Scientist: A phenylalanine stands out on one strand of our target, a DUF4440 domain-containing protein from Bacillales, in a site that mixes hydrophobic and charged side chains. We are fitting a nanobody to it, numbering each chain sequentially rather than by an antibody scheme.

The target is: MNFERTHDAFIKDWQEAMHSGDTTKLENMTDDYTVVFYDENVLEPATFTKAEAIAGMRSSAADLKGMKKRFDDRVISMKTETRAVVFYRMHIIHEGRSLAELFTIEHWTEEEGQWLLAAEIQQRVR

The starting nanobody is: DVQLQESGGGLVQAGGSLRLSCAASGSISLFFNVGWWRQAPGKEREFVARITIGGLIDLADSVKGRFTISIDSAENTLALQMNRLKPEDTAVYYCFADSSRDYWGQGTQVTVSS

Predicted starting complex, target first:
């Protein structure tokens, strides 16, 4: 499966997780996966480990059940045959309104025939 | 508009524990951040803890290992469990929530005596 199809499936899996509350299909990450999060309301960027990110992902799907994630302006840049970078603007949508918007950069790597999420940077826009 | 109301503050001896609670008039899960800030006399308000809409928990270094933040979805409340309290934890503690704008509680006094 080419990477674009892999990422299309990732987006679809997010929508299913927001409906079901089950994030298992989204949890394909490298062992050293990290998230760096920038929010102007807090002075220092926050860095989260893989375990912290998975816990947050699970809590988010449960707490936001029935909301939608909208992925706008996605750009996929293949850096090598086994490395990809994805950029998008992500909205959390409730009753047709955007509650939050994040600029997101994802770093992906293929290991043993499987694409894994290796790092994520999020910048809160609003 | 959302209203935030803190409770659980008081006087406690060093080494003791307190649990702060924050009740919200709107759903806590609809905010990007919910959390706690504190302000000691003569000092600027400082960050203590937050839970983001993505479920990430962020704690100030000064309270890591001692404070725990949680949401009780059934009661629609935010809690801060404060253990092994020190005199330097003495402050007014404010519940906050933000989205397109910031919401603050009126504050609850925590005093830690030696």
């Amino acid at each position: 499966m080419n990477f674009e199809r892999t990422h299309d499936a990732f987006i679809k899996d997010w929508q299913e997780a927001m409906h079901s509350g089950d994030t298992t299909k989204l949890e394909n990450m490298t062992d050293d996966y990290t998230v760096v999060f920038y929010d102007e309301n807090v002075l220092e960027p926050a860095t989260f480990t893989k375990a912290e990110a998975i816990a947050g992902m699970r809590s988010s799907a449960a707490d936001l059940k029935g909301m939608k994630k909208r992925f706008d302006d996605r750009v996929i840049s293949m850096k090598t045959e086994t490395r990809a970078v994805v950029f998008y603007r992500m909205h959390i949508i409730h009753e047709g309104r955007s509650l939050a918007e994040l600029f997101t950069i994802e770093h992906w790597t293929e290991e043993e025939g499987q694409w894994l999420l290796a790092a994520e940077i999020q910048q809160r826009v609003r | 508009d959302v209203q935030l109301q803190e409770s659980g503050g008081g006087l406690v001896q060093a080494g003791g524990s307190l649990r702060l609670s924050c009740a919200a008039s709107g759903s806590i899960s609809l905010f990007f951040n919910v959390g706690w800030w504190r302000q000691a006399p003569g000092k600027e308000r400082e960050f203590v803890a937050r839970i983001t809409i993505g479920g990430l928990i962020d704690l100030a270094d000064s309270v890591k290992g001692r404070f725990t933040i949680s949401i009780d979805s059934a009661e629609n409340t935010l809690a801060l469990q404060m253990n092994r309290l020190k005199p330097e934890d003495t402050a007014v503690y404010y519940c906050f929530a933000d989205s397109s704008r910031d919401y603050w509680g009126q504050g609850t006094q925590v005093t830690v005596s030696s």

Colleague: All structures and outcomes here are computed, with each substitution's effect inferred from a modelled interface rather than measured.

Scientist: The first step is S99Y in CDR3, where the serine makes a backbone hydrogen bond to target Arg124. What happens?

Colleague: It is predicted to be strongly deleterious. No reliable binding arrangement emerges, perhaps because the ring is too bulky here.

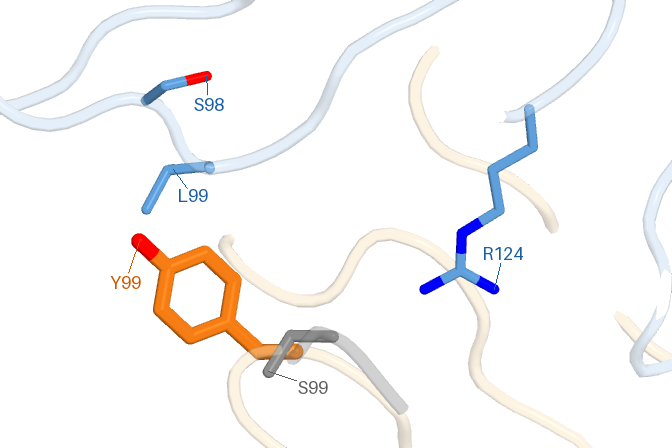
S99Y overlaid on the parent pose near target Ser98, Leu99 and Arg124, with the old side chain gray, the new one orange and target residues blue. These views use one predicted model apiece and draw its polar contacts as dashes; the text goes by what most predictions agree on, which may be fewer bonds.

Scientist: And D98N? This CDR3 aspartate hydrogen-bonds to target Asn41 and forms a salt bridge with Arg124.

Colleague: That is expected to reduce affinity sharply, and its placement becomes uncertain. A neutral amide cannot make the salt bridge, which this version of the binder may depend on.

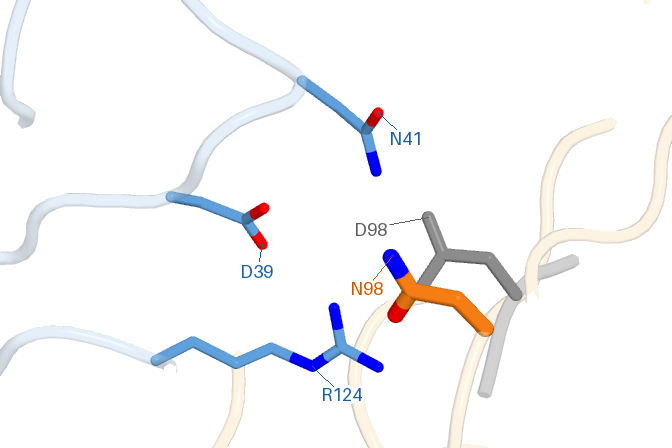
D98N beside target Asp39, Asn41 and Arg124.

Scientist: What about S99D, replacing the serine whose backbone bonds to target Arg124?

Colleague: It is computed to be favorable and enters the parent sequence. Aspartate keeps that bond, adds a backbone bond to target Arg126 and forms a salt bridge with Arg97. Negative charge probably suits this arginine-rich edge.

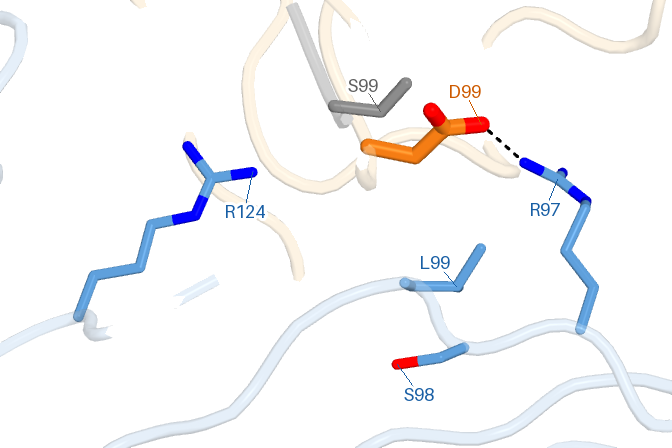
S99D with target Arg97, Ser98, Leu99 and Arg124.

Scientist: In CDR2, Leu56 rests against target Phe48. How does L56F fare?

Colleague: The variant is expected to be a weaker binder, so leucine stays. The ring reaches target Ala53 as well as Phe48, and those contacts don't explain the decline.

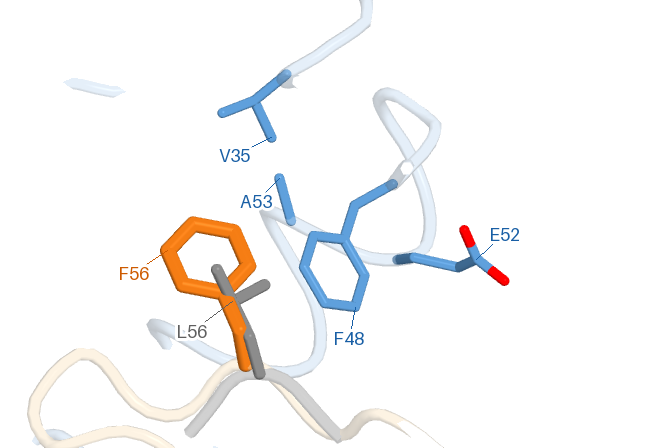
L56F near target Val35, Phe48, Glu52 and Ala53.

Scientist: In CDR1, Phe32 lies against target Phe37, Ile92, Ala100, Leu102 and Arg124. What does F32Y do?

Colleague: It is predicted to be beneficial and is kept. Tyrosine retains all those partners except Phe37, which now meets binder Leu56 instead of binder Arg50. That repacking may help, though no hydrogen bond from the hydroxyl accounts for the gain.

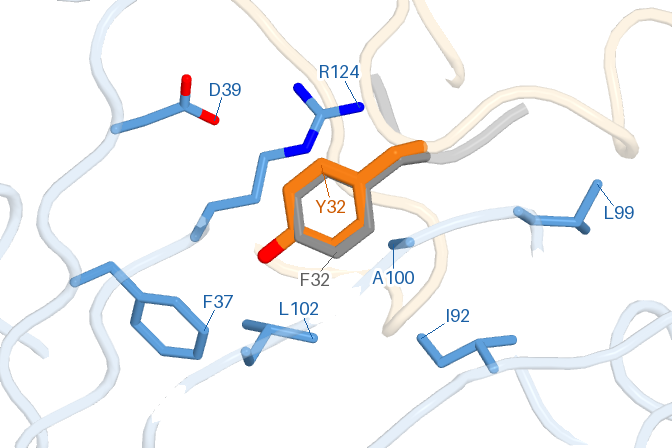
F32Y among target Phe37, Ile92, Ala100, Leu102 and Arg124.

Scientist: Binder Asp98 still pairs with target Asn41 and Arg124, while lying near the like-charged Asp39. What about D98I?

Colleague: The prediction is that it is harmful, and it is dropped. Isoleucine touches target Val42 and the binder shifts. That nonpolar contact apparently cannot replace both polar interactions.

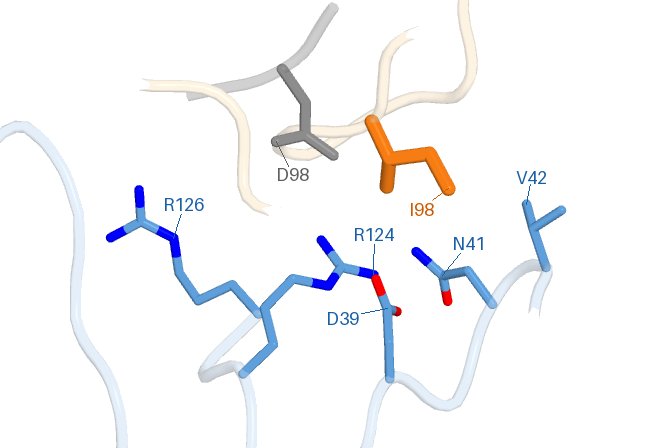
D98I with target Asp39, Asn41, Val42 and Arg124.

Scientist: The next step combines L56F/D98N. Leu56 currently touches target Phe37 and Phe48, and Asp98 has the same polar neighbors.

Colleague: Together they are expected to enhance affinity, and both join the parent sequence. Phe56 adds target Ala53. Asn98 keeps the Asn41 bond, giving up the salt bridge but also the repulsion from Asp39. Binder Trp37 gains a bond to the Asn41 backbone, while binder Asp99 loses its backbone bonds. Each substitution alone was unfavorable in an earlier parent, so context seems to matter, and neither can take the credit.

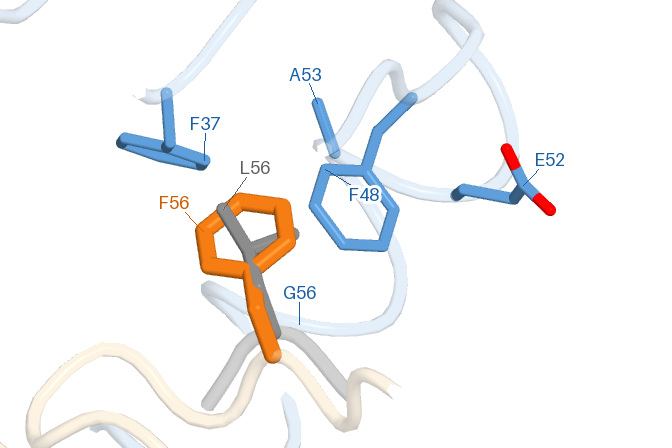
L56F, from the paired substitution, with target Phe37, Phe48 and Ala53.

Scientist: And Y32R/D58E? Tyr32 sits against target Ile92, Ala100, Leu102 and Arg124, and Asp58 in CDR2 touches target Ala46.

Colleague: This pair is computed to be highly unfavorable, with no dependable fit. Arginine among hydrophobic groups and beside another arginine is a plausible cause, but the glutamate could contribute.

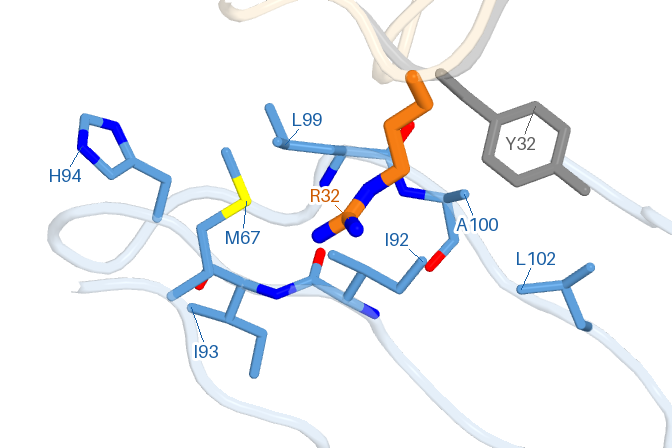
Y32R overlaid on the parent pose near target Ile92, Leu99, Ala100 and Leu102.

Scientist: Binder Asp99 has its salt bridge to target Arg97 and touches target Leu99. What comes of D99T?

Colleague: A large reduction in affinity is expected, and the complex cannot be modelled with confidence. Losing the charge pairing is the likely reason, in keeping with aspartate's advantage over serine.

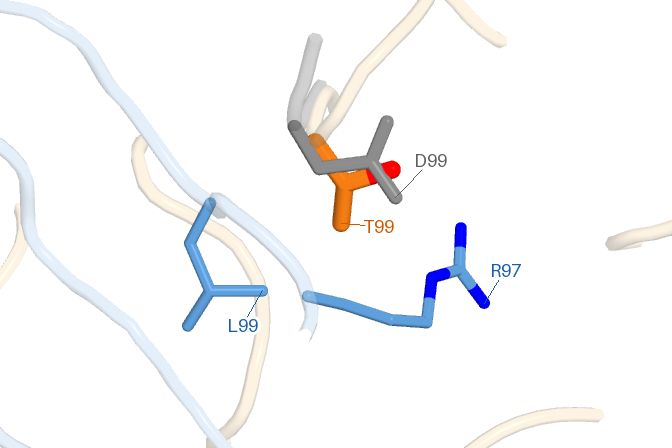
D99T overlaid on the parent pose beside target Arg97 and Leu99.

Scientist: Ser29 in CDR1 only grazes target Asp63 and Met67. How about S29V?

Colleague: It is predicted to be deleterious, so serine remains. Valine presses against Asp63, and a nonpolar group may be a poor neighbor for that carboxylate.

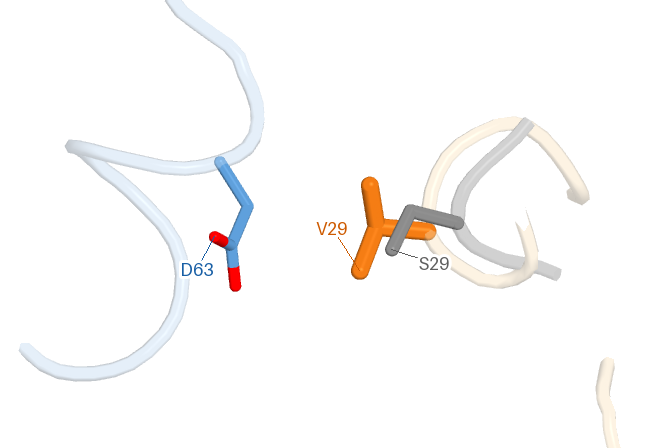
S29V next to target Asp63.

Scientist: What about D102E in CDR3? The aspartate hydrogen-bonds to target Asn41 and forms a salt bridge with Arg126.

Colleague: Expect a weaker binder, so it is set aside. Glutamate keeps the Asn41 bond, but the salt bridge disappears, as does the hydrogen bond from binder Trp37. The extra methylene probably misplaces the charge.

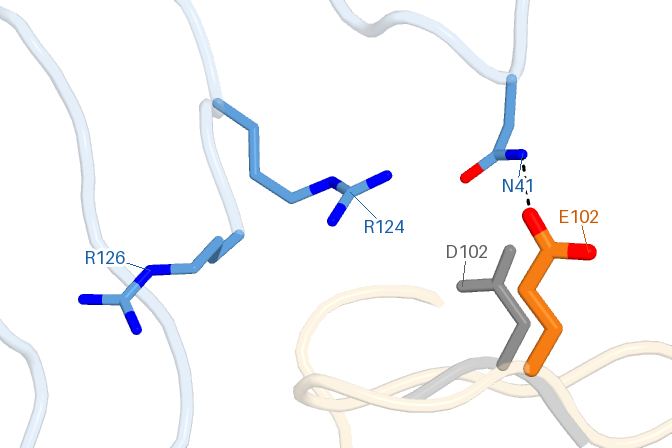
D102E with target Asn41, Arg124 and Arg126.

Scientist: Leu30 in CDR1 leans on target His94. What does L30K bring?

Colleague: It is predicted to be very harmful. Lysine still touches His94, reaches Met67 and bonds to the Asp63 backbone, yet binder Asp102 loses its salt bridge. A charge in this partly hydrophobic spot may cost more than the new contacts return.

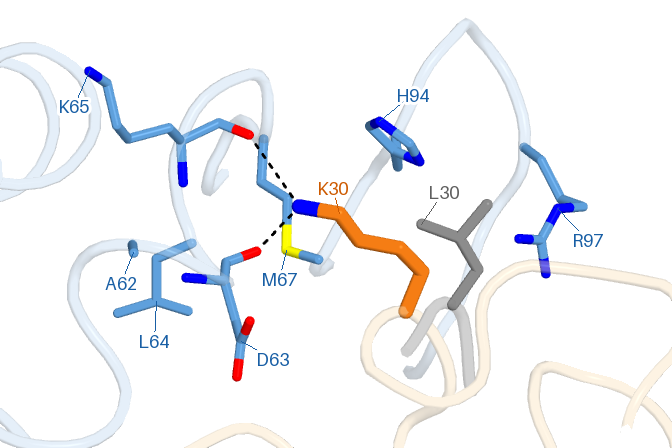
L30K near target Asp63, Met67 and His94.

Scientist: Now take F56V/S100D. Phe56 contacts target Phe37, Phe48 and Ala53, while Ser100 in CDR3 brushes target Ser98, Leu99 and Arg126.

Colleague: The result is expected to be a much weaker binder. It docks differently, with Val56 against target Arg74 and Asp100 lacking a consistent partner. Lost packing at position 56 could be responsible, though the two effects can't be separated.

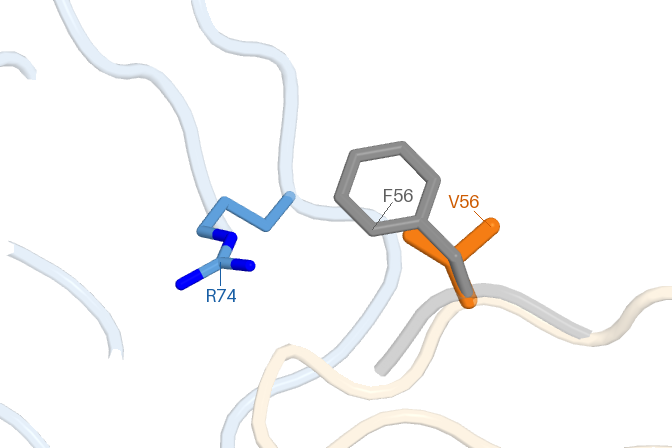
F56V near target Arg74, with the earlier binder overlaid on the new pose.

Scientist: Thr52 in CDR2 has no consistent target contact in this parent. And T52I?

Colleague: It is computed to be strongly favorable and is carried forward. Isoleucine meets target Phe37, plausibly extending the hydrophobic cover over that ring. Binder Leu30 and Ile53 gain backbone hydrogen bonds to target Arg97 and Ser60 respectively, although a few other contacts go, including Trp37's bond to target Asn41.

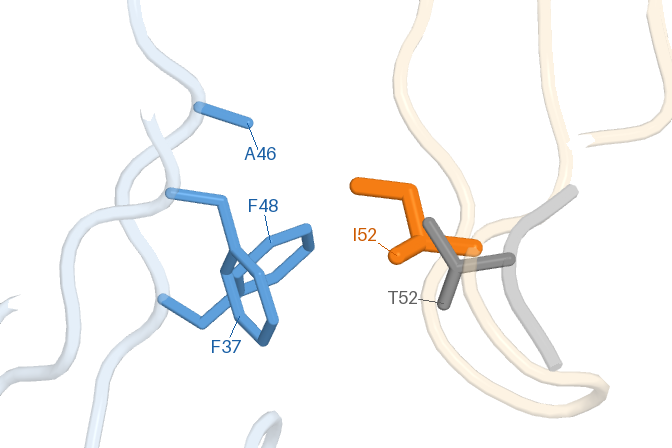
T52I with target Phe37, Ala46 and Phe48.

Scientist: What about Y32V, where the ring still touches target Ile92, Ala100, Leu102 and Arg124?

Colleague: It is predicted to be neutral, and the parent keeps tyrosine. Valine contacts target Leu64, Ile92 and Leu99. Binder Ile52 and Ile53 pick up target Phe48 and Phe37, while binder Asn33 loses its bond to target Asp39. Repacking seems to compensate for the missing ring.

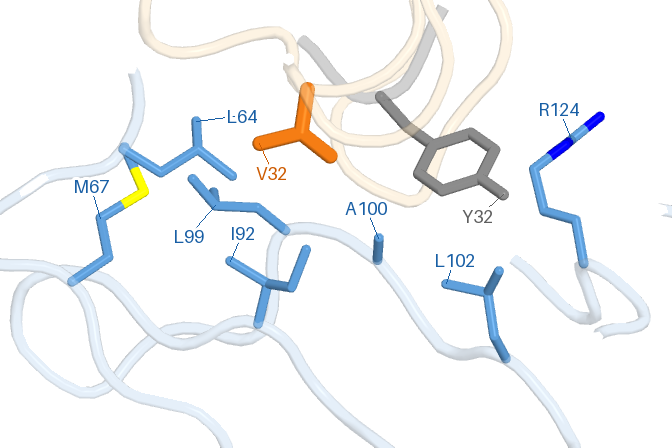
Y32V near target Leu64, Ile92, Leu99 and Leu102.

Scientist: And I53L/S100A? Ile53 in CDR2 touches target Leu64, Met67 and Ile92, with its backbone bonded to Ser60. Binder Ser100 still skims target Ser98, Leu99 and Arg126.

Colleague: The pair is predicted to be harmless but no improvement, so it isn't adopted. Leucine keeps every partner except Met67, and alanine stays peripheral. Both substitutions are conservative, which probably explains the tolerance.

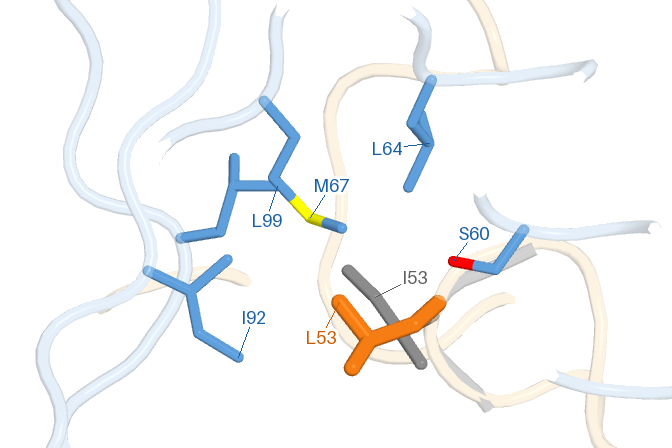
I53L among target Ser60, Leu64, Met67 and Ile92.

Scientist: Which design comes out best overall?

Colleague: The one carrying F32Y/T52I/L56F/D98N/S99D. It is expected to be a far stronger binder than the start, and its interface is modelled with confidence.

Its sequence is: DVQLQESGGGLVQAGGSLRLSCAASGSISLFYNVGWWRQAPGKEREFVARIIIGGFIDLADSVKGRFTISIDSAENTLALQMNRLKPEDTAVYYCFANDSRDYWGQGTQVTVSS

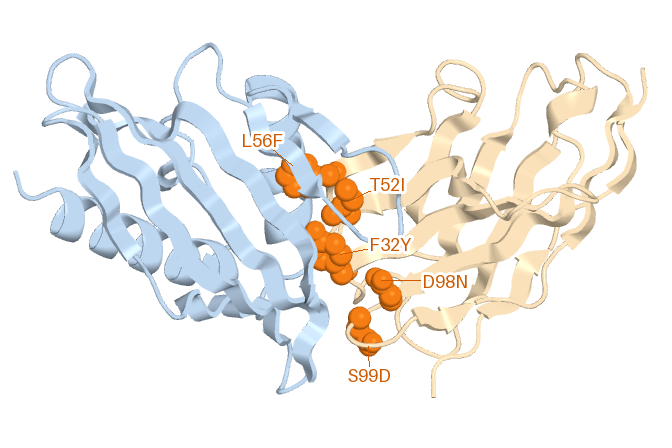
The whole final complex, with the target pale blue, the binder pale orange and side chains that differ from the start as orange spheres.

Scientist: So what does this target want from a binder?

Colleague: The predictions favor hydrophobic cover for target Phe37 from binder Ile52 and Phe56, the latter also reaching Phe48, though its benefit appears only alongside Asn98. The patch around target Ile92 suits uncharged, largely nonpolar residues: tyrosine or valine at binder position 32, and isoleucine or leucine at 53. Leu30 rests on target His94.

Around that core, they favor binder Asp99 facing target Arg97, binder Asn33 and Arg50 facing target Asp39, a polar residue at 98, and aspartate over glutamate at 102. They disfavor tyrosine or threonine at 99, valine at 29 and lysine at 30. With less certainty, since these come from paired substitutions, they also argue against arginine at 32 and a small side chain at 56.